Nanobody variants against a bacterial GYD domain-containing protein

Target, a GYD domain-containing protein from bacteria: MSVFFMFGKYTSRSVREISPEHTRKILEIVGDIGGKVKEMYAVMGAYDLVLVVEFPNLAQALQASVSISRELDISFSTMPALPIEEFDRLVGKS

Starting nanobody, numbered sequentially along the chain: EVQLVESGGGVVQPGRSLRLSCAASGFTLSKKAMHWVRQAPGKGLEWIGNIVALGNTEYNPSLKSLVTISRDDSTNTLYLQMNSLRAEDTAIYYCAKQTGSGEDSDPFELLGYWGKGTLVTVSS

Computed backbone of the complex, before any changes:
């Protein structure tokens, strides 16, 4: 399982439909693809939503980004991530 | 309305194989994460494995060599193939539909819809 950060932006249409049902649907879509939502935040600034998620690989993260975008009209910028401890081991300075 | 109906259970001799079916209605099975779970008499729930929308499967490590999960999209049916059955495989077998993915949830709480189960008895 690999970690991904998904930064979401509502459209003018989808912002009018914000509800707890969006949260439930996001959790369902991620789960259907074999992912796990670790954390989820409403945020302010350039984005409206941040998910910390795990997927087996990049293909499933892409599928999730597209599926949520289609169903909820949320635009995602998605990036793979490493836990900082894993990064530190890779660079060999522990 | 989401419905799940398991079938194919019964009495079977040790060492034999058995395929269970789960007929799904009210949703497209191939677009959802689906699970098999069992409960032996007097025991808690034991997760068997899943199949996700892309068709990838994951199994309980203790059962991995004995079971295979598959589906038939044209009939909206989930399958559990069990091989080399043992007396300890006697249980009620359930199929379940996943509805969540939260990290901190009880794994079985993520399974929002369950069938009524089918009994498998392994007896000589």
């Amino acid at each position: 399982m690999s970690v991904f950060f998904m930064f979401g932006k509502y459209t003018s249409r989808s912002v009018r439909e914000i509800s707890p049902e969006h949260t439930r649907k996001i959790l369902e879509i991620v789960g259907d693809i074999g992912g796990k939502v670790k954390e989820m935040y409403a945020v302010m600034g350039a984005y409206d939503l941040v998910l910390v998620v795990e997927f087996p690989n990049l293909a499933q993260a892409l599928q999730a980004s597209v599926s949520i975008s289609r169903e909820l009209d949320i635009s995602f910028s998605t990036m793979p991530a490493l836990p900082i401890e894993e990064f530190d081991r890779l660079v060999g300075k522990s | 309305e989401v419905q799940l109906v398991e079938s194919g259970g019964g009495v079977v001799q040790p060492g034999r194989s058995l395929r269970l079916s789960c007929a799904a209605s009210g949703f497209t099975l191939s677009k959802k994460a689906m699970h098999w779970v069992r409960q032996a008499p007097g025991k808690g729930l034991e997760w068997i494995g899943n199949i996700v929308a892309l068709g990838n499967t994951e199994y309980n490590p203790s059962l991995k060599s004995l079971v295979t999960i598959s589906r038939d999209d044209s009939t909206n049916t989930l399958y559990l193939q069990m091989n080399s059955l043992r007396a300890e495989d006697t249980a009620i077998y359930y199929c379940a539909k996943q509805t969540g993915s939260g990290e901190d949830s009880d794994p079985f709480e993520l399974l929002g819809y369950w069938g009524k189960g089918t009994l498998v008895t392994v007896s000589s």

Every structure here is predicted, and every verdict on binding is computed from those structures rather than measured.

1. Problem: The starting nanobody is the first template. In its CDR2 loop, V52 rests on target I33 and G34, and A53 shares a backbone hydrogen bond with target D32. Is V52Y/A53R an upgrade for binding? Solution: Yes, it is a predicted upgrade and becomes the template. The old contacts remain, while R53 packs against target D32 and I33 and forms a salt bridge with E71. A long, positive side chain plausibly suits this acidic patch, though the tyrosine may also contribute.

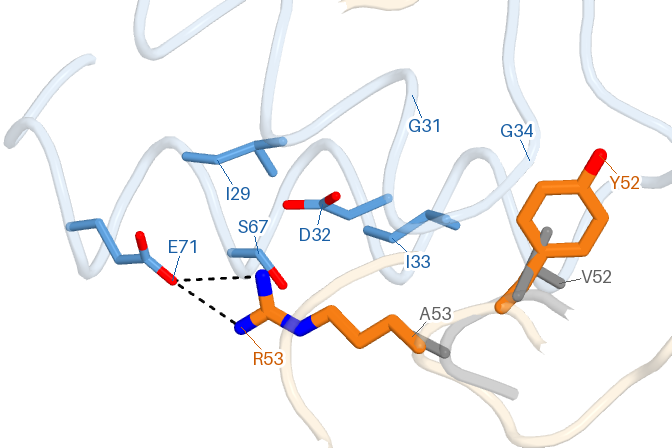
V52Y/A53R near target D32, I33, G34 and E71, with old side chains gray, new ones orange and target residues blue. These views use one predicted model apiece and draw its polar contacts as dashes; the text goes by what most predictions agree on, which may be fewer bonds.

2. Problem: Binder Y52 lies against target I33 and G34. In CDR3, E103 touches target K38 but sits near the like-charged E54. Does the nanobody bind better with Y52N/E103L? Solution: No, predicted binding is about the same, so the template stays. N52 keeps only the I33 contact, and L103 still touches K38. Relief from charge repulsion may offset the lost packing.

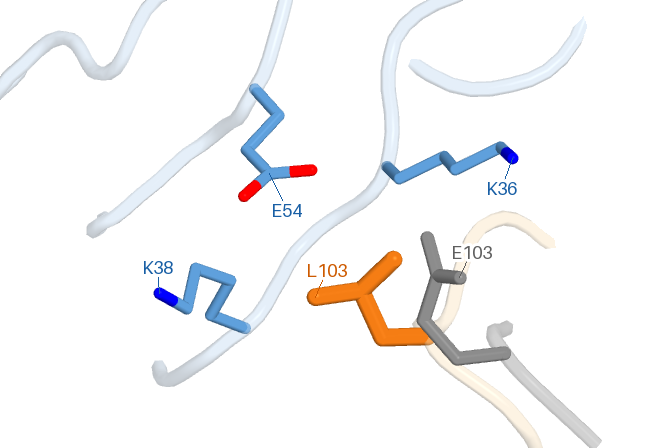
E103L beside target K36, K38 and E54.

3. Problem: Binder N56 grazes target Q60, while S101 hydrogen-bonds to the backbone of target L27 and nestles against V30. Would N56L/S101F be a step backward? Solution: Yes, predicted binding worsens sharply. The variant cannot be placed reliably on the target, so its contacts are unknown. A phenyl ring may be too large for the serine's niche, and it has no hydroxyl to offer the backbone.

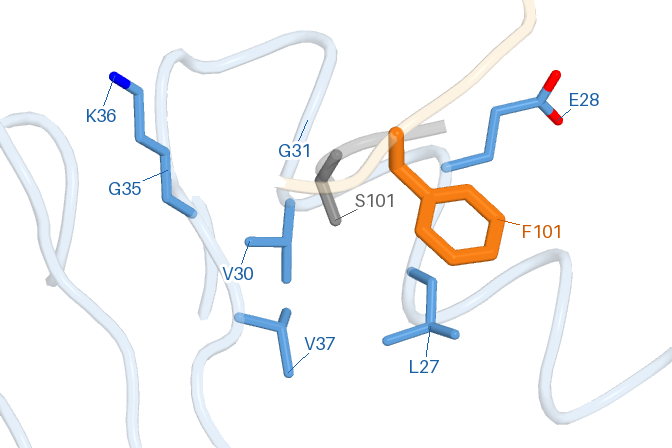
S101F among target L27, V30, G31 and V37.

4. Problem: Binder S105 and P107, both in CDR3, make no lasting contact with the target. With S105A/P107I, is binding tightened or loosened? Solution: Greatly tightened, by the look of the prediction, and both mutations join the template. Neither new residue holds a target contact. Elsewhere, binder Y52 meets target D32, and binder R53 gains a salt bridge to D32 and a hydrogen bond to target S67. Binder L54 leaves target I33, and binder Q98 loses its hydrogen bond to target G31. Replacing proline may let the loop settle differently, but direct contacts do not explain the gain.

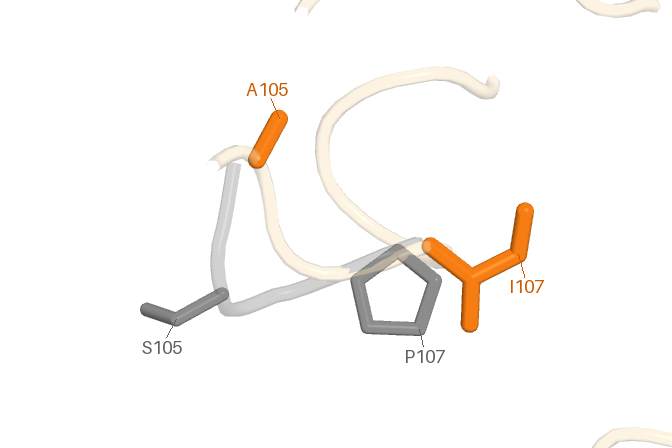
S105A/P107I, with the old binder laid onto the new pose and no target residue near enough to draw.

5. Problem: Binder S101 hydrogen-bonds to the target backbone at L27 and V37 and touches V30, while its neighbor G102 only brushes V37. Is S101W/G102V an upgrade over the template? Solution: No, it is a large predicted downgrade. W101 leans on L27 without the serine's hydrogen bonds, and V102 finds no stable partner. Binder R53 also loses its salt bridge to target D32 and its bond to S67. The added bulk probably keeps the loop away from the target backbone.

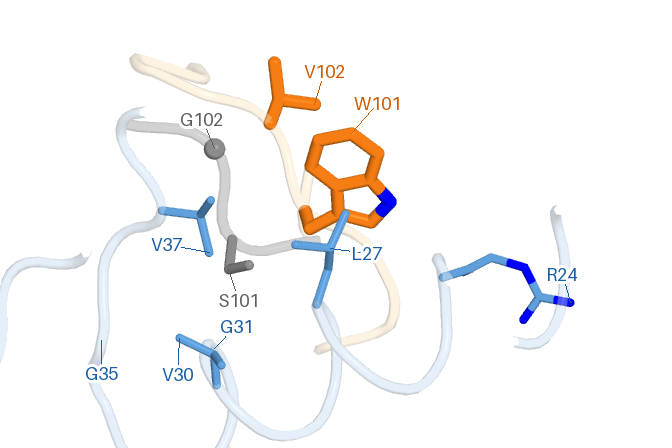
S101W/G102V near target R24, L27, V30 and V37.

6. Problem: Binder R53 engages target D32, I33, S67 and E71, and binder S101 meets target L27, V30 and V37. Does the nanobody bind better with R53H/S101A? Solution: No, it is predicted to bind far worse, and no trustworthy arrangement of the complex emerges. Histidine is shorter than arginine and mostly neutral, and alanine lacks a hydroxyl, so polar contacts probably suffer in both loops.

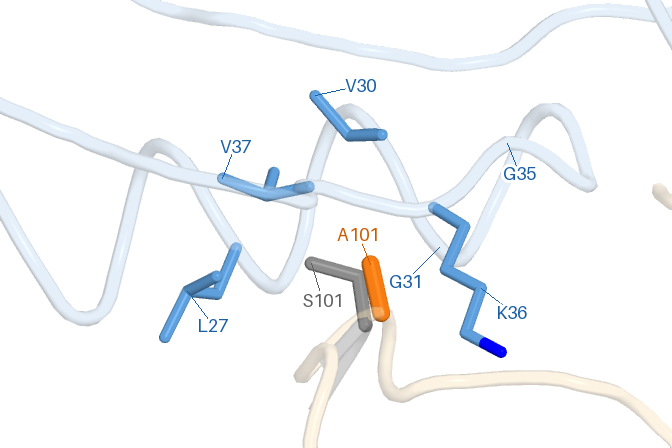
S101A beside target L27, V30 and V37.

7. Problem: Binder R53 forms salt bridges with target D32 and E71, while S101 bonds to the target backbone at L27 and V37. Would R53A/S101T be a step backward? Solution: Yes, modelled binding worsens greatly. T101 keeps the V37 backbone pairing but trades the L27 hydrogen bond for bonds to the target backbone at G35, K36 and V37. The nanobody shifts, leaving A53 at the fringe of target Q60 and Q63, and binder K32 loses its salt bridge to target E28. The missing arginine is a likely cause, though threonine may share the blame.

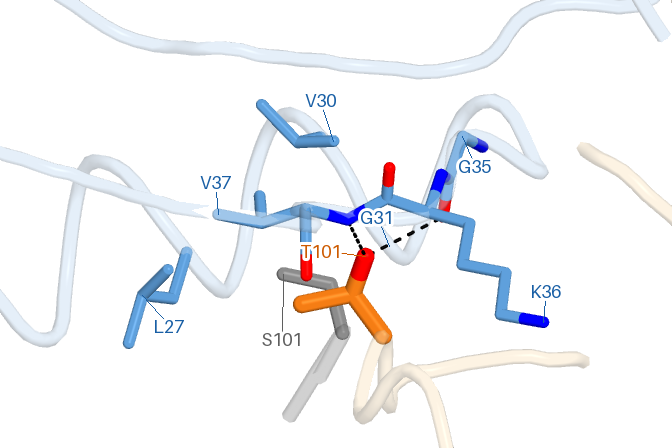
S101T among target L27, G35, K36 and V37.

8. Problem: Binder L54 rests on target Q63, and binder T99 skims target R24 and E28. With L54R/T99E, is binding tightened or loosened? Solution: Much loosened, according to the prediction. R54 still touches Q63, but E99 brings a negative charge close to E28. Target D32 also loses its packing with binder A33 and Y52 and its salt bridge with R53. Repulsion from this acidic helix may unsettle the neighboring contacts.

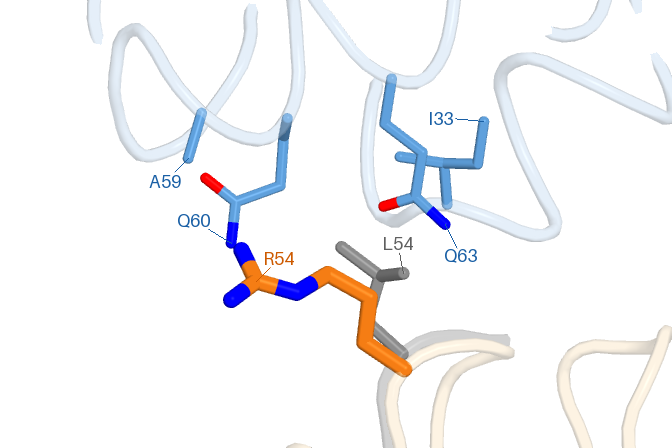
L54R near target I33, Q60 and Q63.

9. Problem: Binder A33, in CDR1, touches target D32 and hydrogen-bonds to it through its own backbone. Binder S101 sits against target L27, V30 and V37. Is A33L/S101D an upgrade? Solution: No, it is a steep computed downgrade, with no dependable pose to inspect. Leucine may crowd D32, and aspartate, normally unable to donate a side-chain hydrogen bond, is probably a poor partner for backbone carbonyls.

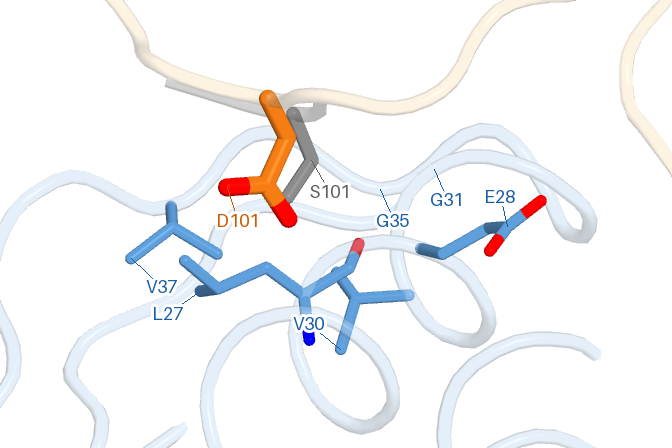
S101D near target L27, E28, V30 and V37, with the variant laid onto the earlier design's pose.

10. Problem: Binder R53 reaches target D32, I33, S67 and E71, whereas binder G100 scarcely meets target L27 and G31. Does the nanobody bind better with R53S/G100D? Solution: No, expected binding is far worse. D100 remains marginal, and S53 hydrogen-bonds to target Q60 and Q63 in a shifted pose. As in step 7, binder K32 loses its bridge to target E28. Both steps remove R53, which suggests that it holds this template in position.

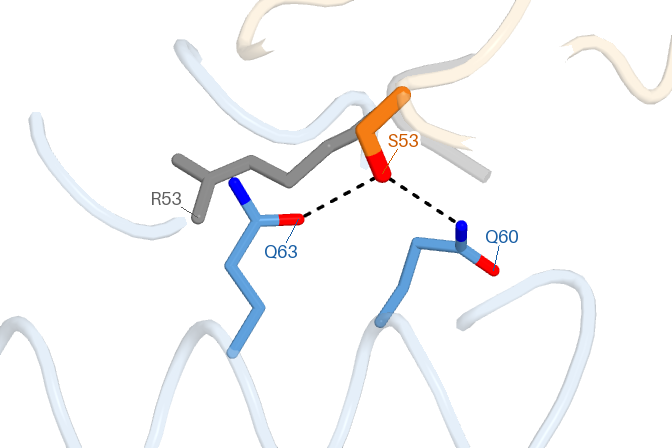
R53S beside target Q60 and Q63, with the old binder laid onto the new pose.

11. Problem: Binder Y52 now covers target D32, I33 and G34. Binder E103 has a backbone hydrogen bond with target V37 and a salt bridge with K38, still close to E54. Would Y52N/E103L be a step backward on this template? Solution: Yes, predicted binding worsens. N52 makes only glancing contact. L103 keeps the backbone bond and packs against target K36, K38 and E54, but cannot form a salt bridge. Binder R53 also loses its D32 bridge and its bond to target S67. The same pair is neutral in step 2, perhaps because that template has less to lose.

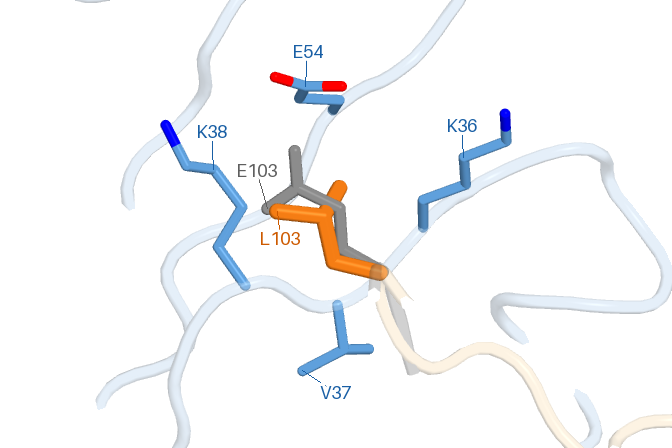
E103L against target K36, V37, K38 and E54.

12. Problem: Binder K32, in CDR1, forms salt bridges with target E28 and D32, while binder G102 just brushes target V37. With K32R/G102R, is binding tightened or loosened? Solution: Tightened in the prediction, and this variant becomes the template. R32 keeps the bridges and adds packing against E28, and R102 lies on target L27. Binder E103 picks up target K36, although binder A33 no longer packs against D32. Arginine's broad tip and long stem may add contact surface at either position.

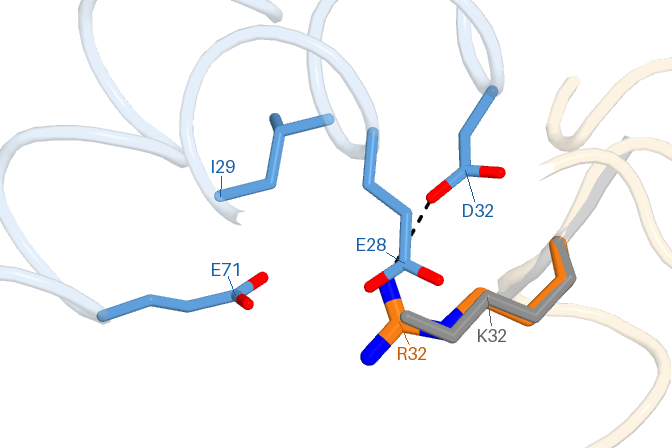
K32R near target E28, I29, D32 and E71.

13. Problem: Binder S101 and E103 both pair with the backbone of target V37. S101 also bonds to target L27, and E103 bridges to target K38. Is S101G/E103P an upgrade over the template? Solution: No, it is a severe predicted downgrade. G101 hardly reaches the target, and P103 merely rests on V37 and K38. Glycine lacks the hydroxyl, and proline has neither a charge nor a backbone NH, which probably explains why the polar contacts vanish.

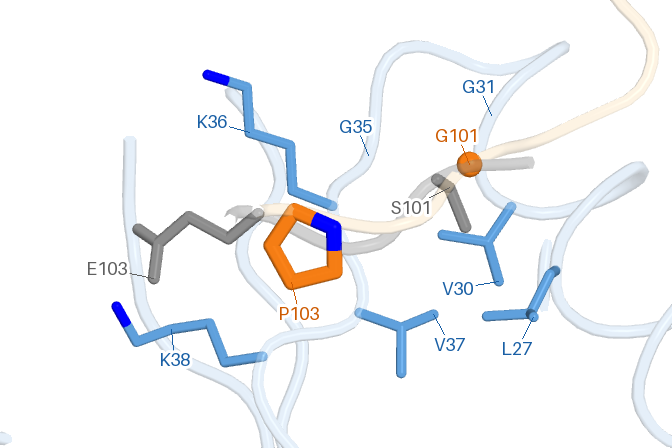
S101G/E103P along target L27, V30, V37 and K38.

14. Problem: Binder R32 pairs its charge with target E28 and D32, and binder E103 runs along target K36, V37 and K38. Does the nanobody bind better with R32L/E103T? Solution: No, computed binding is worse. L32 only grazes D32. T103 keeps the backbone pairing and adds a side-chain hydrogen bond to V37, but the K38 salt bridge goes, as does the one from binder R53 to target E71. The new bond apparently cannot repay the lost charge pairs.

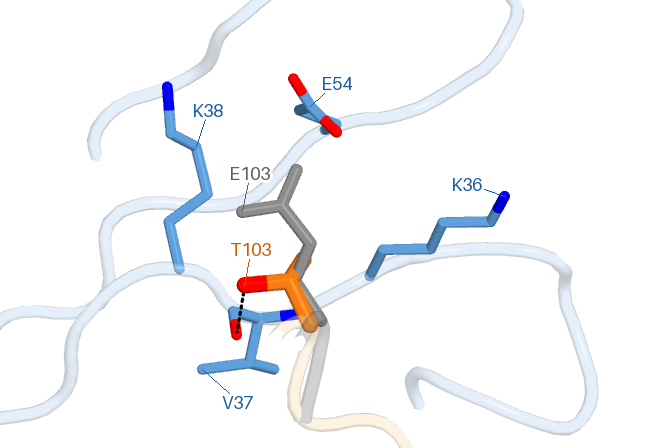
E103T beside target K36, V37, K38 and E54.

15. Problem: Binder R53 holds target D32, S67 and E71, while binder E103 bridges to target K38 near E54. Would R53A/E103L be a step backward? Solution: Yes, predicted binding falls a long way. L103 packs as in step 11, but the nanobody shifts, A53 ends up at the edge of target Q60 and Q63, and binder R32 lets go of target E28. The resemblance to steps 7 and 10 points to the loss of R53 as the likelier main cause.

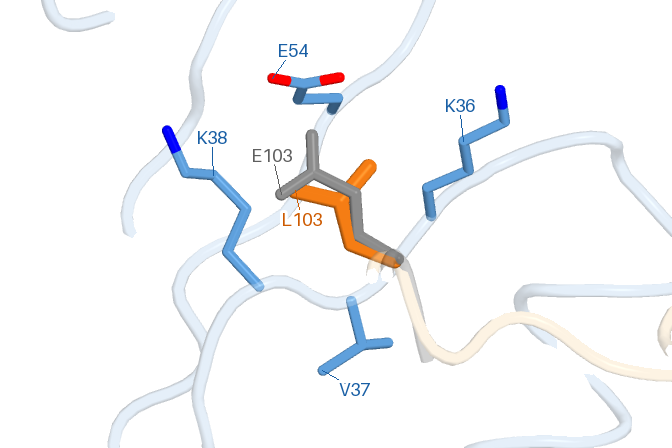
E103L near target K36, V37, K38 and E54.

16. Problem: Binder S101 bonds to the target backbone at L27 and V37 and touches V30, and binder R102 leans on L27. With S101T/R102W, is binding tightened or loosened? Solution: Loosened, by the look of the model. W102 spreads over target L27, V37, E39 and M40. T101 keeps the V37 pairing, but bonds to target G35 in place of L27 and leaves V30. Even an extra methyl group may redirect the hydroxyl, though the bulk or lost charge at 102 could also matter.

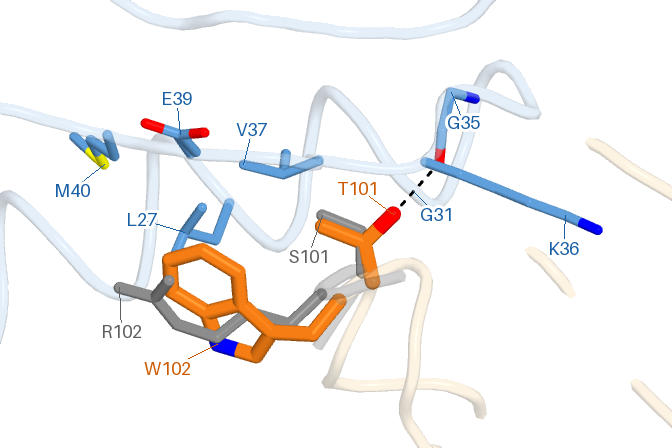
S101T/R102W among target L27, G35, V37, E39 and M40.

17. Problem: Binder R32 bridges to target E28 and D32, and binder E103 to target K38. Is R32E/E103D an upgrade? Solution: No, it is a major predicted downgrade, and the pose is too uncertain to yield contacts. Glutamate at 32 would face an acidic patch, so repulsion is the likely reason. The shorter aspartate at 103 might also reach K38 less easily.

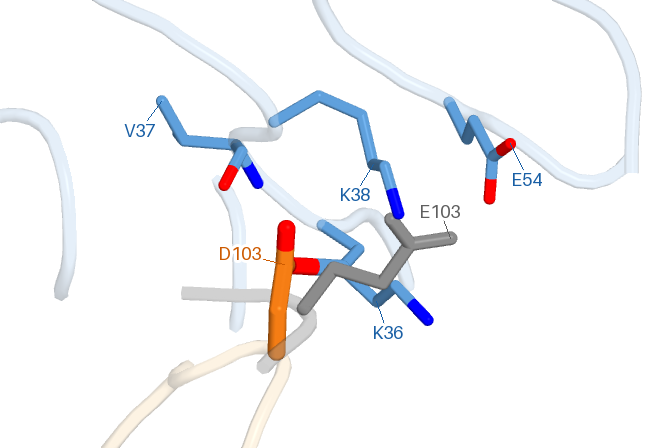
E103D beside target K36, V37, K38 and E54.

18. Problem: Binder R32 both packs against and forms salt bridges with target E28 and D32, while binder R102 touches target L27. Does the nanobody bind better with R32F/R102E? Solution: No, it is predicted to bind worse. F32 and E102 keep the same packing partners, but the bridges at 32 disappear. This suggests that surface contact alone cannot replace positive charge beside this helix.

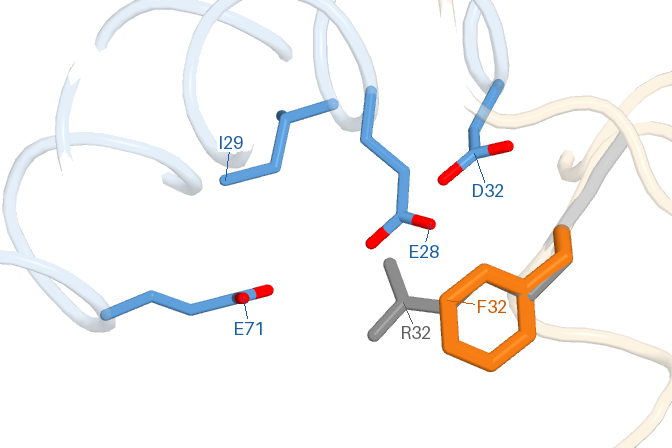
R32F near target E28, I29, D32 and E71.

19. Problem: Binder Y52 rests on target G34, and binder S101 meets target L27, V30 and V37. Would Y52W/S101D be a step backward? Solution: Yes, modelled binding worsens greatly. W52 still rests on G34. D101 hydrogen-bonds to the backbone of V37 but gives up the serine's contacts. Binder E103 loses its own V37 pairing, and binder R53 its bridge to target D32. As in step 9, a carboxylate at 101 seems to fit poorly, although tryptophan is not tested separately.

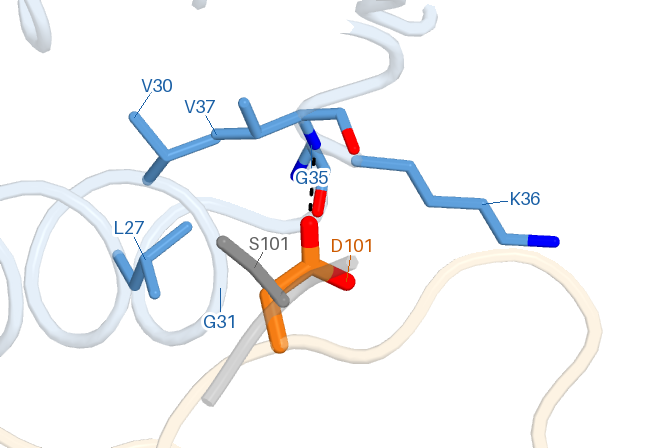
S101D among target L27, V30, K36 and V37.

The best design overall is the template from step 12. It carries K32R/V52Y/A53R/G102R/S105A/P107I and is predicted to bind far better than the start, with a confidently modelled interface.

Its sequence: EVQLVESGGGVVQPGRSLRLSCAASGFTLSKRAMHWVRQAPGKGLEWIGNIYRLGNTEYNPSLKSLVTISRDDSTNTLYLQMNSLRAEDTAIYYCAKQTGSREDADIFELLGYWGKGTLVTVSS

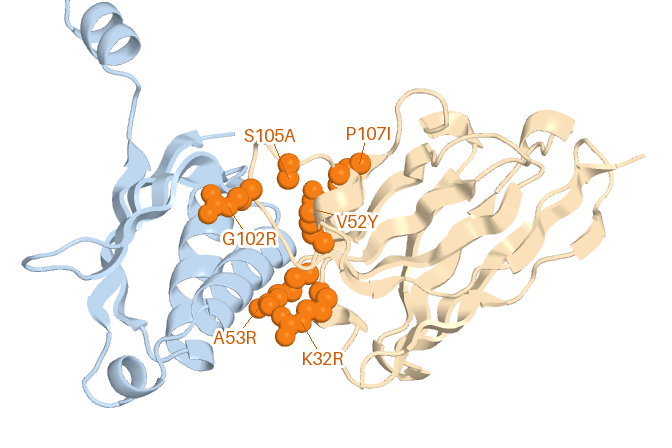
The whole final complex, with the target pale blue, the binder pale orange and side chains that differ from the start as orange spheres.

What does this target want from a binder? Because the mutations come in pairs, the preferences at single positions are inferences. The predictions favor long, positive side chains facing the target's acidic helical surface: arginine at binder 32 for target E28 and D32, and arginine at binder 53 for target D32, S67 and E71. Binder K97 adds a salt bridge to E28, and the backbone of binder A33 bonds to D32. Nearby, binder Y52 offers an aromatic ring to target G34, and binder L54 packs against target Q60 and Q63.

In CDR3, the predictions favor a loop that pairs its backbone with the target strand at V37. That means a small hydroxyl-bearing serine at binder 101, arginine at 102 over target L27, and glutamate at 103 for target K38, despite the nearby E54. They also favor alanine at binder 105 together with isoleucine at 107, although neither steadily touches the target. They disfavor variants that shorten R53, remove the charge at 32, replace S101, put proline at 103, or bring acidic side chains near target E28 and D32.